# Rounds of paired swaps in a minibinder for a GAF domain-containing protein

The target is a GAF domain-containing protein from Catenulispora: MATIDATGRFLLTPEEPAGAGKIREVLQAQRGLIARPEPELDAFALELAHAAADLTGAHTLPFAMVNLIGPGQQQYFAGLHVPAEPGGKIPEVDRTMQRDLGFCVHALDRGEALVLEDITEIARYATNGVVEGVGVRTYLGAPLIDADTGVSYGTICVLDTQPRRWGRTGLELINGYRDRLSQRLDARRTPEQ

The starting minibinder, 63 residues long: MKIKRFIYDFEQNEEAKEDYYDDLDLIIKALKQNSYGIIKGKIIKIESSIDENGNPVLTVYYE

Here is the predicted structure of the unmutated complex.
């Protein structure tokens, strides 16, 4: 599955049917999720970042996100943890990113966790713009799935600028955090009529 | 002449794919396009093969 961007570049970003983003927006809205920062989701992202760093023995925290993938060919980080740069400053990061950047759309299309230890060694993912544009080298993510429809409405993920050995323990970590967040988000839904 | 090897990771949702060779061709096309400069040089050729561990790989030759 692949796409052509507005400049004619061939991209490996999965294609999707017209209206798929709107369906995801509806499922997000049922859980009170809109394209706004949420302190609760920022706190979740920080917790995930700590768990990922502990798992790999990393000395610094990675990026972590709760990512809404909606209409308009964009992604929105409703929860976001940004690691400090050397020297302790925390950069400001735009919470909106084009759909064809990063790996969350790939995790969403798979319908299951995506574990990329060293992205530069994997042909399908190495040509993604975040590899050279941001320096991303590793990714661990999982889709948030609406059980009634089977539709993925978002993702959670960790990414960093150094390769990481996620392994089976990393897979278990991201699936566990995905399940926990999914339960919290499902509790927000309006009781049935 | 420089080389860079990539693991070809067969996509996990392969039941939805119609043709393995079509998927491989898409990946090769993306590598040749090199839109983000992942290969730091002029690509000469790309070869598919099996590495020493039995994994499918793509080898990019560039200068």
């Amino acid at each position: 599955m692949a796409t052509i961007d507005a400049t004619g570049r061939f991209l490996l970003t999965p294609e999707e049917p017209a209206g798929a983003g709107k369906i995801r927006e509806v499922l997000q809205a049922q859980r009170g999720l809109i394209a706004r920062p949420e302190p609760e989701l920022d706190a979740f992202a920080l917790e995930l970042a700590h768990a990922a760093a502990d798992l790999t023995g990393a000395h610094t925290l990675p990026f972590a996100m709760v990512n809404l993938i909606g209409p308009g060919q964009q992604q929105y980080f409703a929860g976001l943890h940004v690691p400090a740069e050397p020297g302790g400053k925390i950069p400001e990061v735009d919470r909106t990113m084009q759909r064809d950047l990063g790996f969350c759309v790939h995790a969403l299309d798979r319908g299951e966790a995506l574990v990329l230890e060293d992205i530069t060694e994997i042909a399908r993912y190495a040509t993604n713009g975040v590899v050279e544009g941001v320096g991303v080298r590793t990714y661990l993510g999982a889709p948030l799935i609406d059980a009634d429809t089977g539709v993925s409405y978002g993702t959670i993920c960790v990414l960093d600028t150094q390769p990481r050995r996620w392994g089976r323990t990393g897979l278990e970590l991201i699936n566990g955090y995905r399940d926990r967040l999914s339960q919290r988000l499902d509790a927000r839904r309006t009781p049935e009529q | 002449m420089k080389i860079k090897r990539f693991i070809y990771d067969f996509e996990q949702n392969e039941e939805a794919k119609e043709d393995y060779y079509d998927d491989l061709d898409l990946i090769i096309k993306a590598l040749k396009q090199n839109s983000y400069g992942i290969i730091k040089g002029k690509i000469i050729k790309i070869e598919s093969s099996i590495d020493e561990n039995g994994n499918p790989v793509l080898t990019v030759y560039y200068e």

Nothing here was measured in a laboratory; the structures and the effects on binding alike are computed by a structure prediction model.

## p.Tyr8Ile with p.Glu11Gln

Would p.Tyr8Ile and p.Glu11Gln, made together in the parent (the best design so far, here the starting one), tighten or loosen the grip on the target? Loosen it, by prediction, so the parent stays. Both residues sit in a binder loop. Tyr8 only grazes the target's Ala123 and Arg124, and Ile8 keeps no lasting contact there. Position 11 has no steady partner with either side chain. Losing so light a touch explains the result only in part.

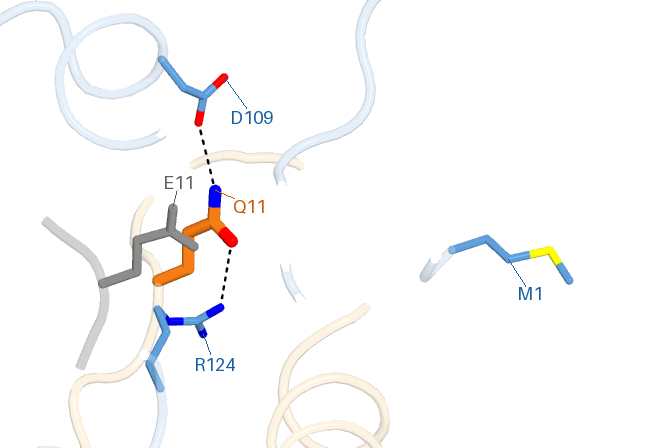
p.Glu11Gln in close-up, with the old side chain in gray, the new one in orange and the target's Met1, Asp109 and Arg124 in blue. Throughout, dashed lines are the polar contacts of just the one model drawn; only those that persist from model to model count as bonds in the text.

## p.Leu26Asp with p.Asn34Ser

Would p.Leu26Asp and p.Asn34Ser help or hurt the interaction with the target? Hurt, the model expects, and the parent is kept. Leu26, on the binder's first helix, rests against the target's Phe10, while Asn34, in the loop after it, has no steady contact. With both swaps in place the model settles on no reliable placement, so new contacts can't be read. One likely factor is that a charged Asp makes a poor neighbor for an aromatic ring.

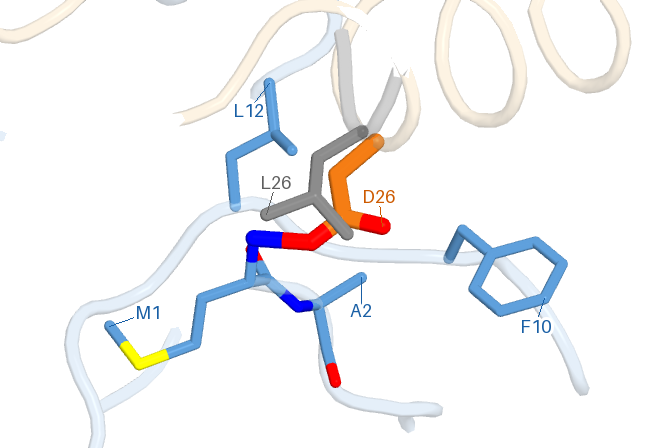
p.Leu26Asp in close-up, with the target's Met1, Ala2, Phe10 and Leu12.

## p.Ile27Leu with p.Ser35Thr

Assess whether p.Ile27Leu and p.Ser35Thr damage binding to the target. They do; predicted binding suffers badly, and the parent is unchanged. Ile27, on the first helix, packs against the target's Leu12, Ala123 and Arg124. Ser35, in the following loop, lies against the target's Arg9. The variant gives no trustworthy pose. Leu is as large as Ile but branches differently, so the fit around position 27 may depend on shape, though the swap at 35 could share the blame.

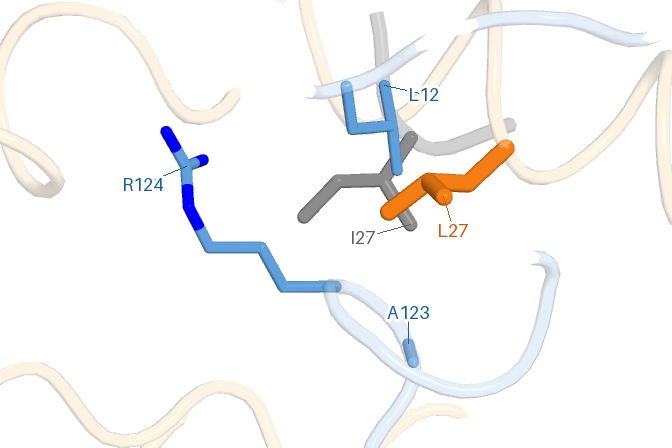
p.Ile27Leu in close-up, with the target's Leu12, Ala123 and Arg124.

## p.Phe6Tyr with p.Glu11Ser

Do p.Phe6Tyr and p.Glu11Ser strengthen how the binder holds onto the target? No, binding gets much weaker in the prediction, and the parent stands. Phe6, on the binder's first strand, packs against the target's Thr120, Glu121, Ala123 and Ala126; Glu11 touches nothing steadily. The model can't place the variant with confidence. Tyr adds a polar hydroxyl to the ring, which may sit badly in a place that Phe fills by packing alone.

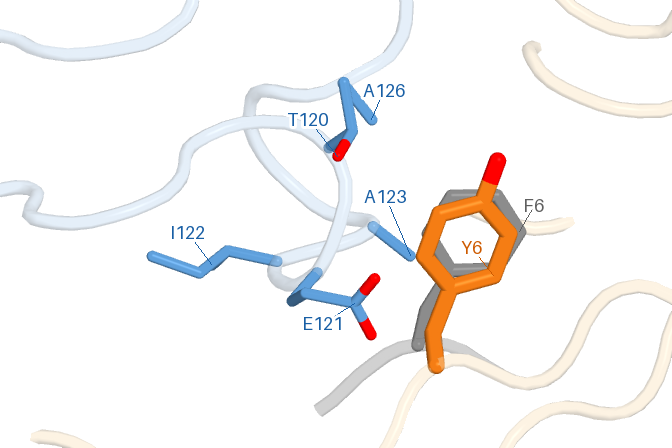
p.Phe6Tyr in close-up, with the target's Thr120, Glu121, Ile122, Ala123 and Ala126.

## p.Gln12Tyr with p.Tyr36Asn

Does the variant carrying p.Gln12Tyr and p.Tyr36Asn enhance binding of the binder to the target? Yes, it is predicted to enhance binding plainly, and it becomes the new parent. Both swaps are in loops. Gln12 packs on the target's Arg110, whereas Tyr12 reaches Val115, Gly167, Arg168 and Leu171. Tyr36 hydrogen-bonds to Arg9 and packs on Arg9, Asn128 and Gly129; Asn36 instead hydrogen-bonds to the backbone of Ala126 and packs on Glu132. The larger, aromatic Tyr12 may cover more of the target, but the whole pose shifts, and the two effects can't be separated.

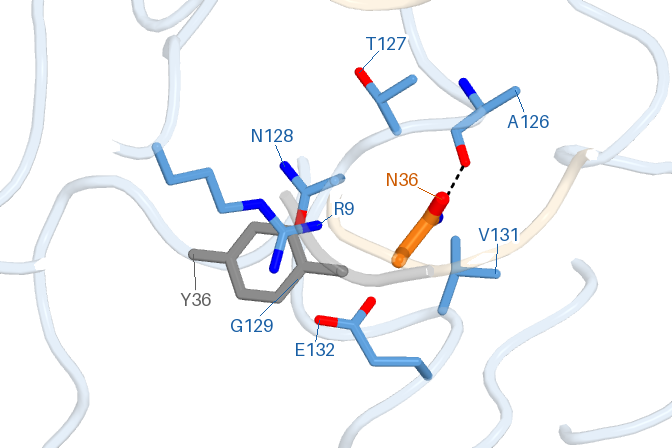
p.Tyr36Asn in close-up, with the target's Arg9, Ala126, Thr127, Asn128, Gly129, Val131 and Glu132.

## p.Ile7Phe with p.Lys29Tyr

Would p.Ile7Phe and p.Lys29Tyr tighten or loosen the grip on the target? Neither, likely: predicted binding is about the same, and the parent is retained. Ile7, on the first strand, pairs backbone to backbone with the target's Glu121 and Ala123, and Phe7 keeps both hydrogen bonds. Lys29, on the first helix, packs on the target's Phe10, as does Tyr29. The conserved contacts fit the flat result, although the binder's Leu26 loses its packing on the target's Ala2.

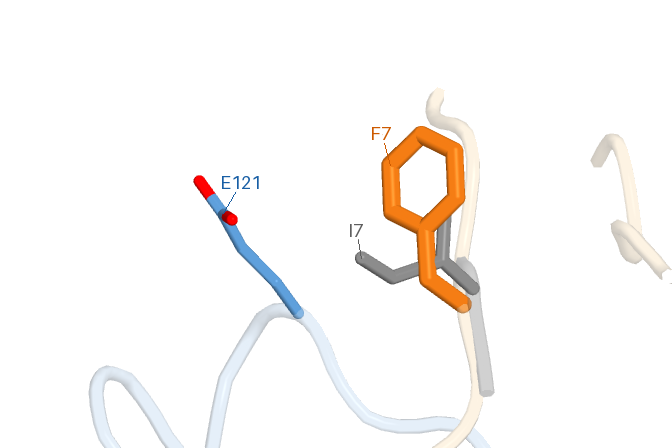
p.Ile7Phe in close-up, with the target's Glu121.

## p.Lys29Leu with p.Ile38Ala

Would p.Lys29Leu and p.Ile38Ala help or hurt the interaction with the target? Hurt, according to the prediction, so the parent carries on. Leu29 still packs on the target's Phe10. Ile38, in a loop, packs on the target's Thr120 and Ala126, but Ala38 merely brushes Ala126 and Thr127. Its smaller side chain probably leaves part of that surface uncovered. A few contacts appear elsewhere, including a hydrogen bond from the binder's Ser35 to the target's Arg9, without rescuing the design.

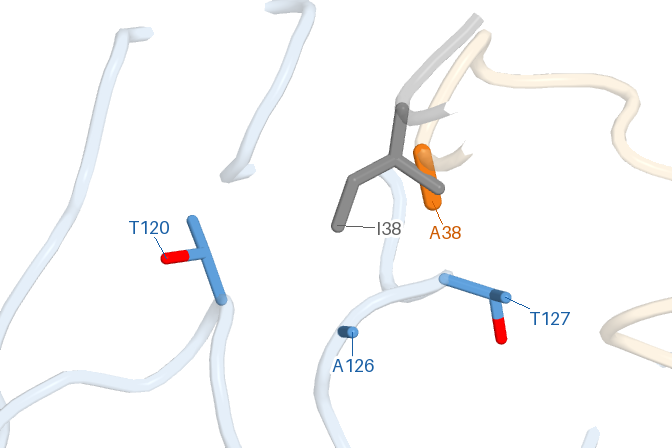
p.Ile38Ala in close-up, with the target's Thr120, Ala126 and Thr127.

## p.Asp9Tyr with p.Leu31His

Assess whether p.Asp9Tyr and p.Leu31His damage binding to the target. They do; binding suffers heavily in the model, and the parent remains. Asp9, in a loop, has no steady contact in this parent, and Tyr9 just skims Glu121. On the first helix, Leu31 lightly touches the target's Thr127; His31 packs there and hydrogen-bonds to the backbone of Ala123. These local gains don't explain so large a loss. Elsewhere the binder's Gln33 gives up its hydrogen bond to the backbone of Gly8 and its packing on Arg9, which may contribute.

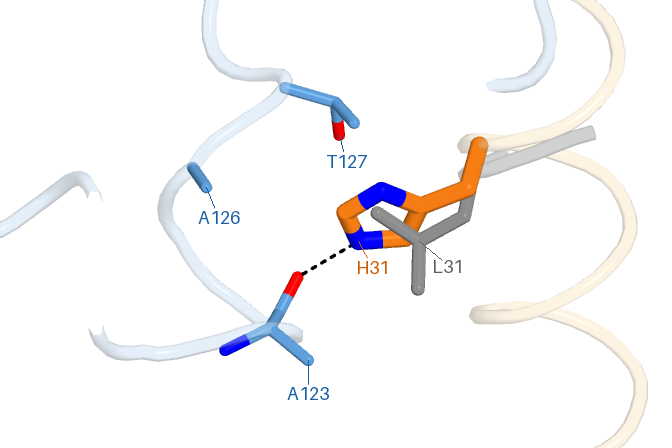
p.Leu31His in close-up, with the target's Ala123, Ala126 and Thr127.

## p.Asp22Ser with p.Leu26Ser

Do p.Asp22Ser and p.Leu26Ser strengthen how the binder holds onto the target? Yes, predicted binding strengthens by a large margin, and this design becomes the parent. Both positions are on the first helix. Asp22 has no steady contact, and Ser22 barely meets Met1. Leu26 packs on the target's Ala2; Ser26 keeps that packing and adds hydrogen bonds to the backbone of Met1 and Ala2. A small polar side chain probably suits this exposed backbone better than a greasy one, though the share due to position 22 is unknown. The binder's Asp9 now also packs on Arg124, while Lys4 loses a hydrogen bond to the backbone of Thr120.

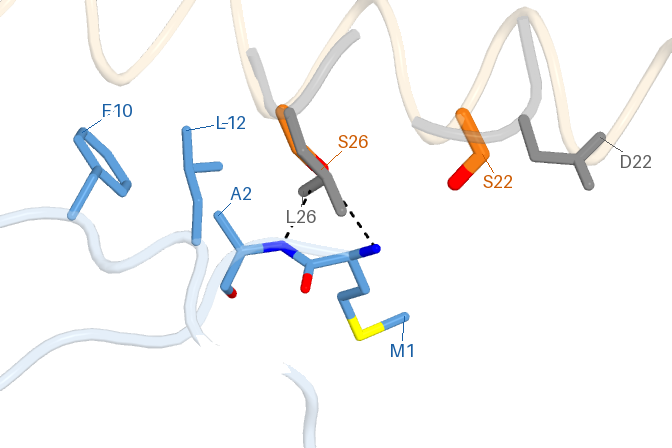
p.Leu26Ser and p.Asp22Ser in close-up, with the target's Met1, Ala2, Phe10 and Leu12.

## p.Phe10Glu with p.Ser26Ile

Does the variant with p.Phe10Glu and p.Ser26Ile enhance binding of the binder to the target? No, it is predicted to reduce binding greatly, and the parent holds its place. The binder's Phe10, in a loop, lightly touches Arg124; Glu10 lightly touches Arg110 instead. Ser26 hydrogen-bonds to the backbone of Met1 and Ala2, whereas Ile26 packs on the target's Leu12. Ile has no polar group in its side chain to replace those bonds, a likely part of the cost. The binder's Asp9 also loses its salt bridge with Arg124.

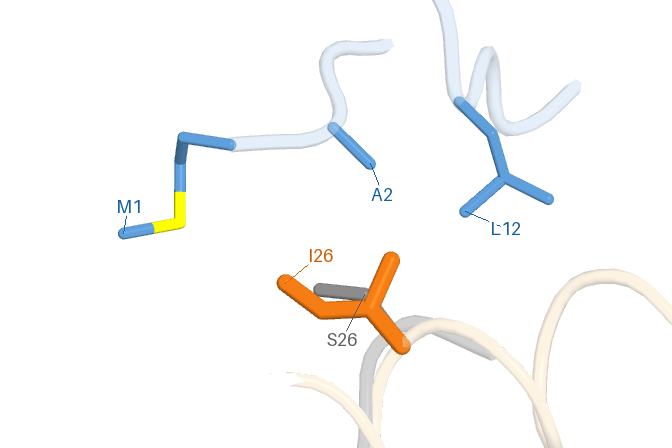
p.Ser26Ile in close-up, with the target's Met1, Ala2 and Leu12.

## p.Phe6Leu with p.Ile7Val

Would p.Phe6Leu and p.Ile7Val tighten or loosen the grip on the target? Loosen it, and by a wide margin in the prediction; the parent stays put. On the first strand, Phe6 packs on the target's Thr120, Glu121, Ala123 and Ala126, but Leu6 reaches only Glu121 and Ala123. Val7 keeps the paired backbone hydrogen bonds and adds packing on Ile122. The smaller Leu probably fills less of the space that Phe occupies. The pose also shifts, and Ser26 loses its contacts with Met1 and Ala2.

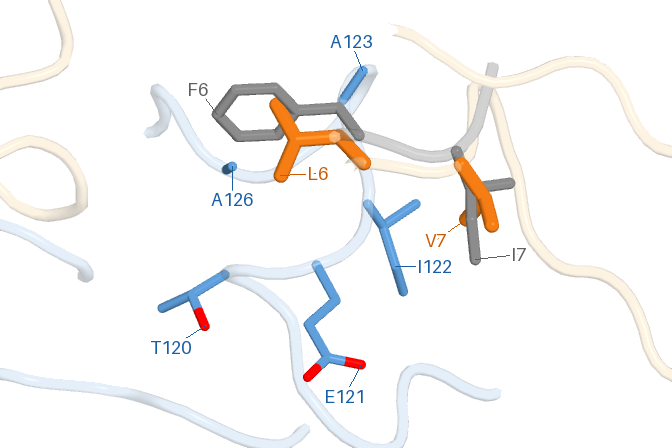
p.Phe6Leu and p.Ile7Val in close-up, with the target's Thr120, Glu121, Ile122, Ala123 and Ala126.

## p.Tyr8Leu with p.Ile38Met

Would p.Tyr8Leu and p.Ile38Met help or hurt the interaction with the target? Hurt, the model predicts, so the parent is not replaced. Tyr8 grazes Arg124, and Leu8 grazes Ala123. Met38 packs on Thr120 and Ala126 just as Ile38 does. The direct contacts therefore say little about the loss. Away from the swaps, Ser26 drops its hydrogen bond to the backbone of Ala2, which may matter more than the new packing by the binder's Phe10 and Ala30.

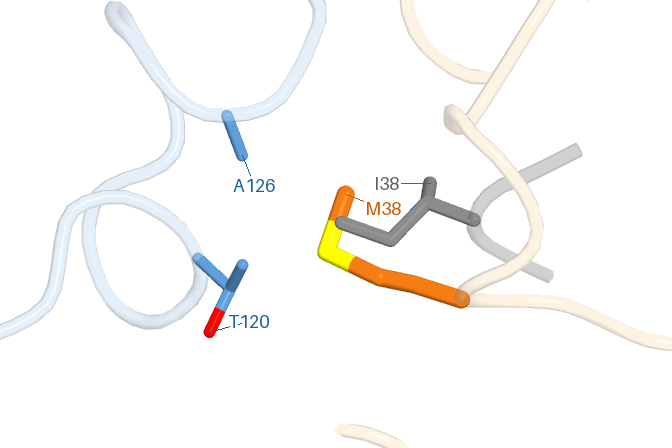
p.Ile38Met in close-up, with the target's Thr120 and Ala126.

## p.Phe10Lys with p.Ile27Val

Assess whether p.Phe10Lys and p.Ile27Val damage binding to the target. They do; computed binding falls far, and the parent is kept. The binder's Phe10 only skims Arg124, while Ile27 packs on Leu12, Ala123 and Arg124. No dependable pose emerges for the variant. Val is shorter than Ile and may fit that packed site less closely, but the Lys swap arrives with it, so neither can be blamed alone.

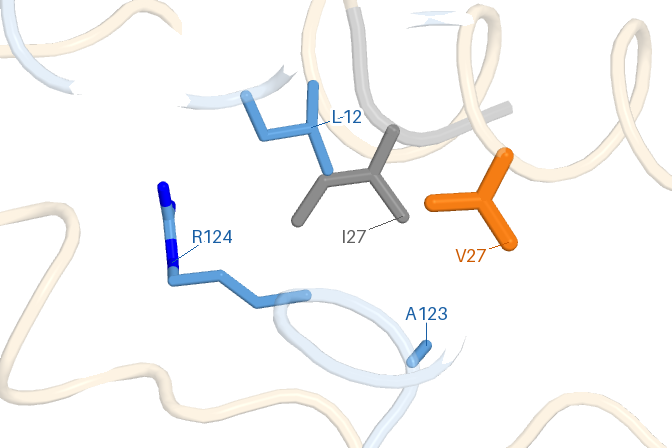
p.Ile27Val in close-up, with the target's Leu12, Ala123 and Arg124.

## p.Ser22Val with p.Ser26Leu

Do p.Ser22Val and p.Ser26Leu strengthen how the binder holds onto the target? No, binding gets much weaker by prediction, and the parent survives. Ser22 slightly touches Met1; Val22 has no steady contact. Leu26 packs on Met1 and Ala2 but makes neither of Ser26's hydrogen bonds to their backbone. Packing alone seems a poor substitute for those polar contacts. The binder's Asp9 also loses its salt bridge with Arg124.

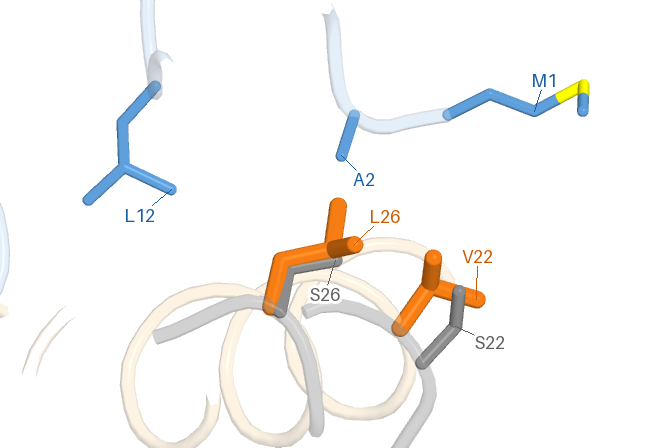
p.Ser26Leu and p.Ser22Val in close-up, with the target's Met1, Ala2 and Leu12.

## p.Tyr8Lys with p.Gln33Phe

Does the variant with p.Tyr8Lys and p.Gln33Phe enhance binding of the binder to the target? No, it is expected to reduce binding severely, and the parent is untouched. Lys8 trades a light touch on Arg124 for one on Ile122. Gln33, near the end of the first helix, hydrogen-bonds to the backbone of the target's Gly8 and Phe10 and packs on Arg9 and Phe10. Phe33 packs on Ile4 and Phe10 instead. Its side chain can't hydrogen-bond as Gln's does, a probable part of the loss, though the pose shifts too.

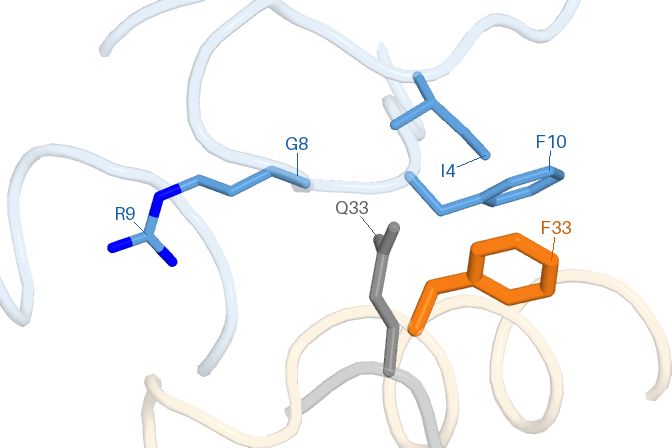
p.Gln33Phe in close-up, with the target's Ile4, Gly8, Arg9 and Phe10.

## p.Asp23Glu with p.Ser26Asp

Would p.Asp23Glu and p.Ser26Asp tighten or loosen the grip on the target? Loosen it, in the model's estimate, leaving the parent in place. Asp23, on the first helix, forms a salt bridge with Arg124, and Glu23 retains it. Asp26 packs on Met1 and Ala2 and still hydrogen-bonds to the backbone of Ala2, but not to that of Met1. That missing bond may account for some of the loss. The binder's Asp9 also stops packing on Arg124.

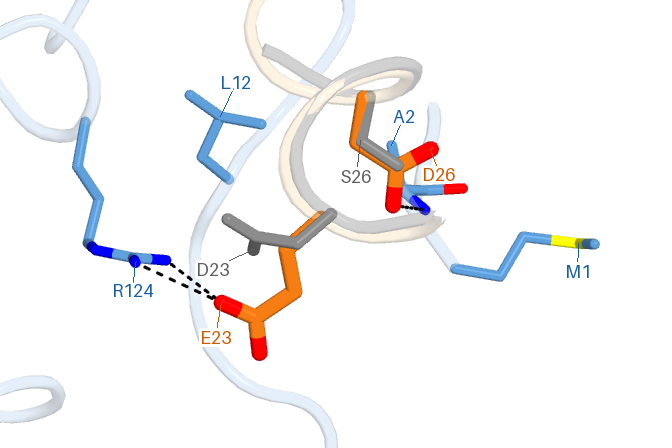
p.Ser26Asp and p.Asp23Glu in close-up, with the target's Met1, Ala2, Leu12 and Arg124.

## p.Phe6Arg with p.Ile7Asn

Would p.Phe6Arg and p.Ile7Asn help or hurt the interaction with the target? Hurt, and strongly, by prediction; the parent doesn't change. Phe6 packs on Thr120, Glu121, Ala123 and Ala126, and Ile7 pairs through its backbone with Glu121 and Ala123. The model finds no convincing pose with both swaps. A charged Arg is probably a poor replacement for Phe where the ring is packed, but Asn7 may add to the damage.

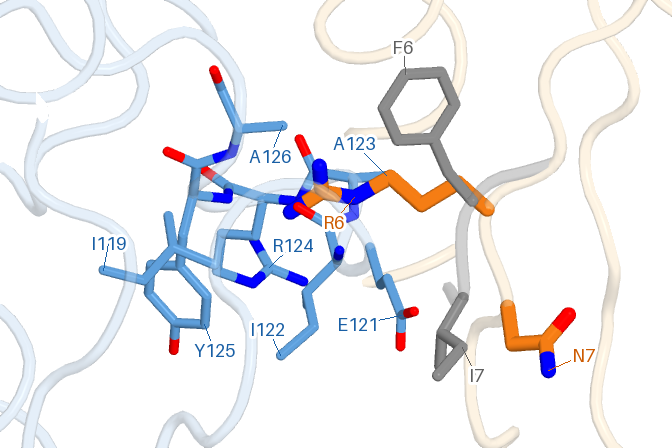
p.Phe6Arg and p.Ile7Asn laid onto the earlier design's pose, with the target's Ile119, Glu121, Ile122, Ala123, Arg124, Tyr125 and Ala126.

## p.Ile7Thr with p.Asp9Tyr

Assess whether p.Ile7Thr and p.Asp9Tyr damage binding to the target. They do; predicted binding drops far, and the parent is retained. Ile7 makes the strand's backbone pairing with Glu121 and Ala123, while Asp9 packs on Arg124 and forms a salt bridge with it. The variant has no pose worth reading in detail. Tyr lacks the negative charge that Asp offers Arg124, a plausible cost, with the effect of Thr7 unresolved.

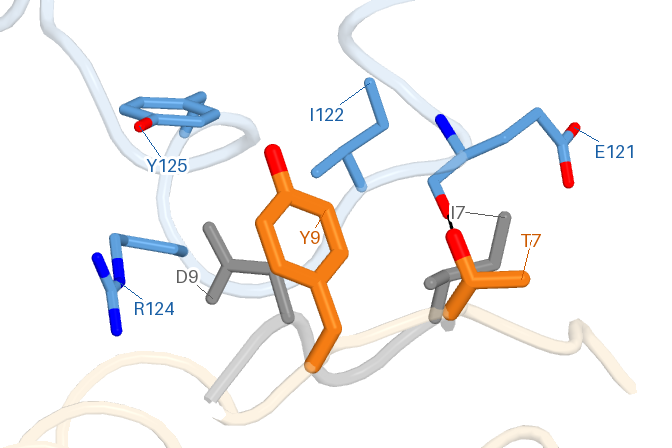
p.Ile7Thr and p.Asp9Tyr in close-up, with the target's Glu121, Ile122, Arg124 and Tyr125.

## What this target wants from a binder

The best design overall is the one that joins p.Gln12Tyr and p.Tyr36Asn with p.Asp22Ser and p.Leu26Ser, predicted to bind far better than the start: MKIKRFIYDFEYNEEAKEDYYSDLDSIIKALKQNSNGIIKGKIIKIESSIDENGNPVLTVYYE

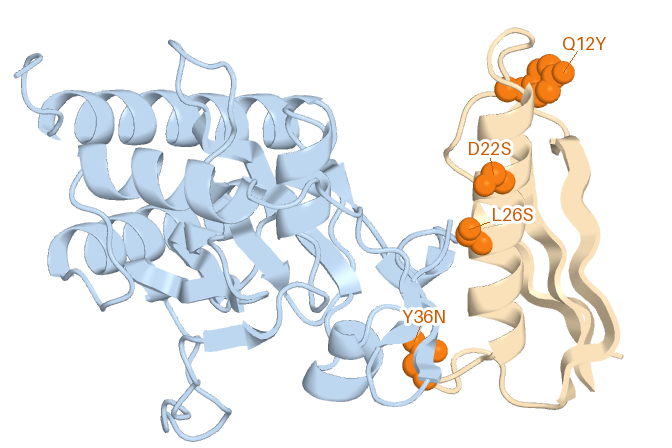
The whole final complex, with the target in pale blue, the binder in pale orange and the side chains that differ from the start as orange spheres.

The predictions favor a binder strand that pairs with the target's Glu121 and Ala123, with Phe at position 6. Tyr, Leu and Arg there all came in sharply weaker variants, each with a second swap. Position 7 pairs through its backbone and accepts Phe in a neutral round; Val, Asn and Thr appeared only in poor combinations.

On the helix, position 26 favors a small polar side chain that can hydrogen-bond to the backbone of Met1 and Ala2. Ile, Leu and Asp were all worse there, though never tested alone. Position 27 favors Ile against Leu12, Ala123 and Arg124, as both Leu and Val came with large losses. Gln33 suits the backbone of the target's Gly8 and Phe10, and Phe looks like a poor exchange. Position 29 seems more forgiving, since Tyr keeps the packing on the target's Phe10 in a neutral round.

Arg124 favors negative partners: Asp9 and Asp23 both form salt bridges with it in the final model. Tyr at position 9 is best avoided, with the caution that its partners changed too. In the loops, Asn36 hydrogen-bonds to the backbone of Ala126, and Ile38 packs on Thr120 and Ala126, where Ala covers less. Tyr8 is harder to read: Ile, Leu and Lys all accompanied losses, yet its contacts are too slight to say why.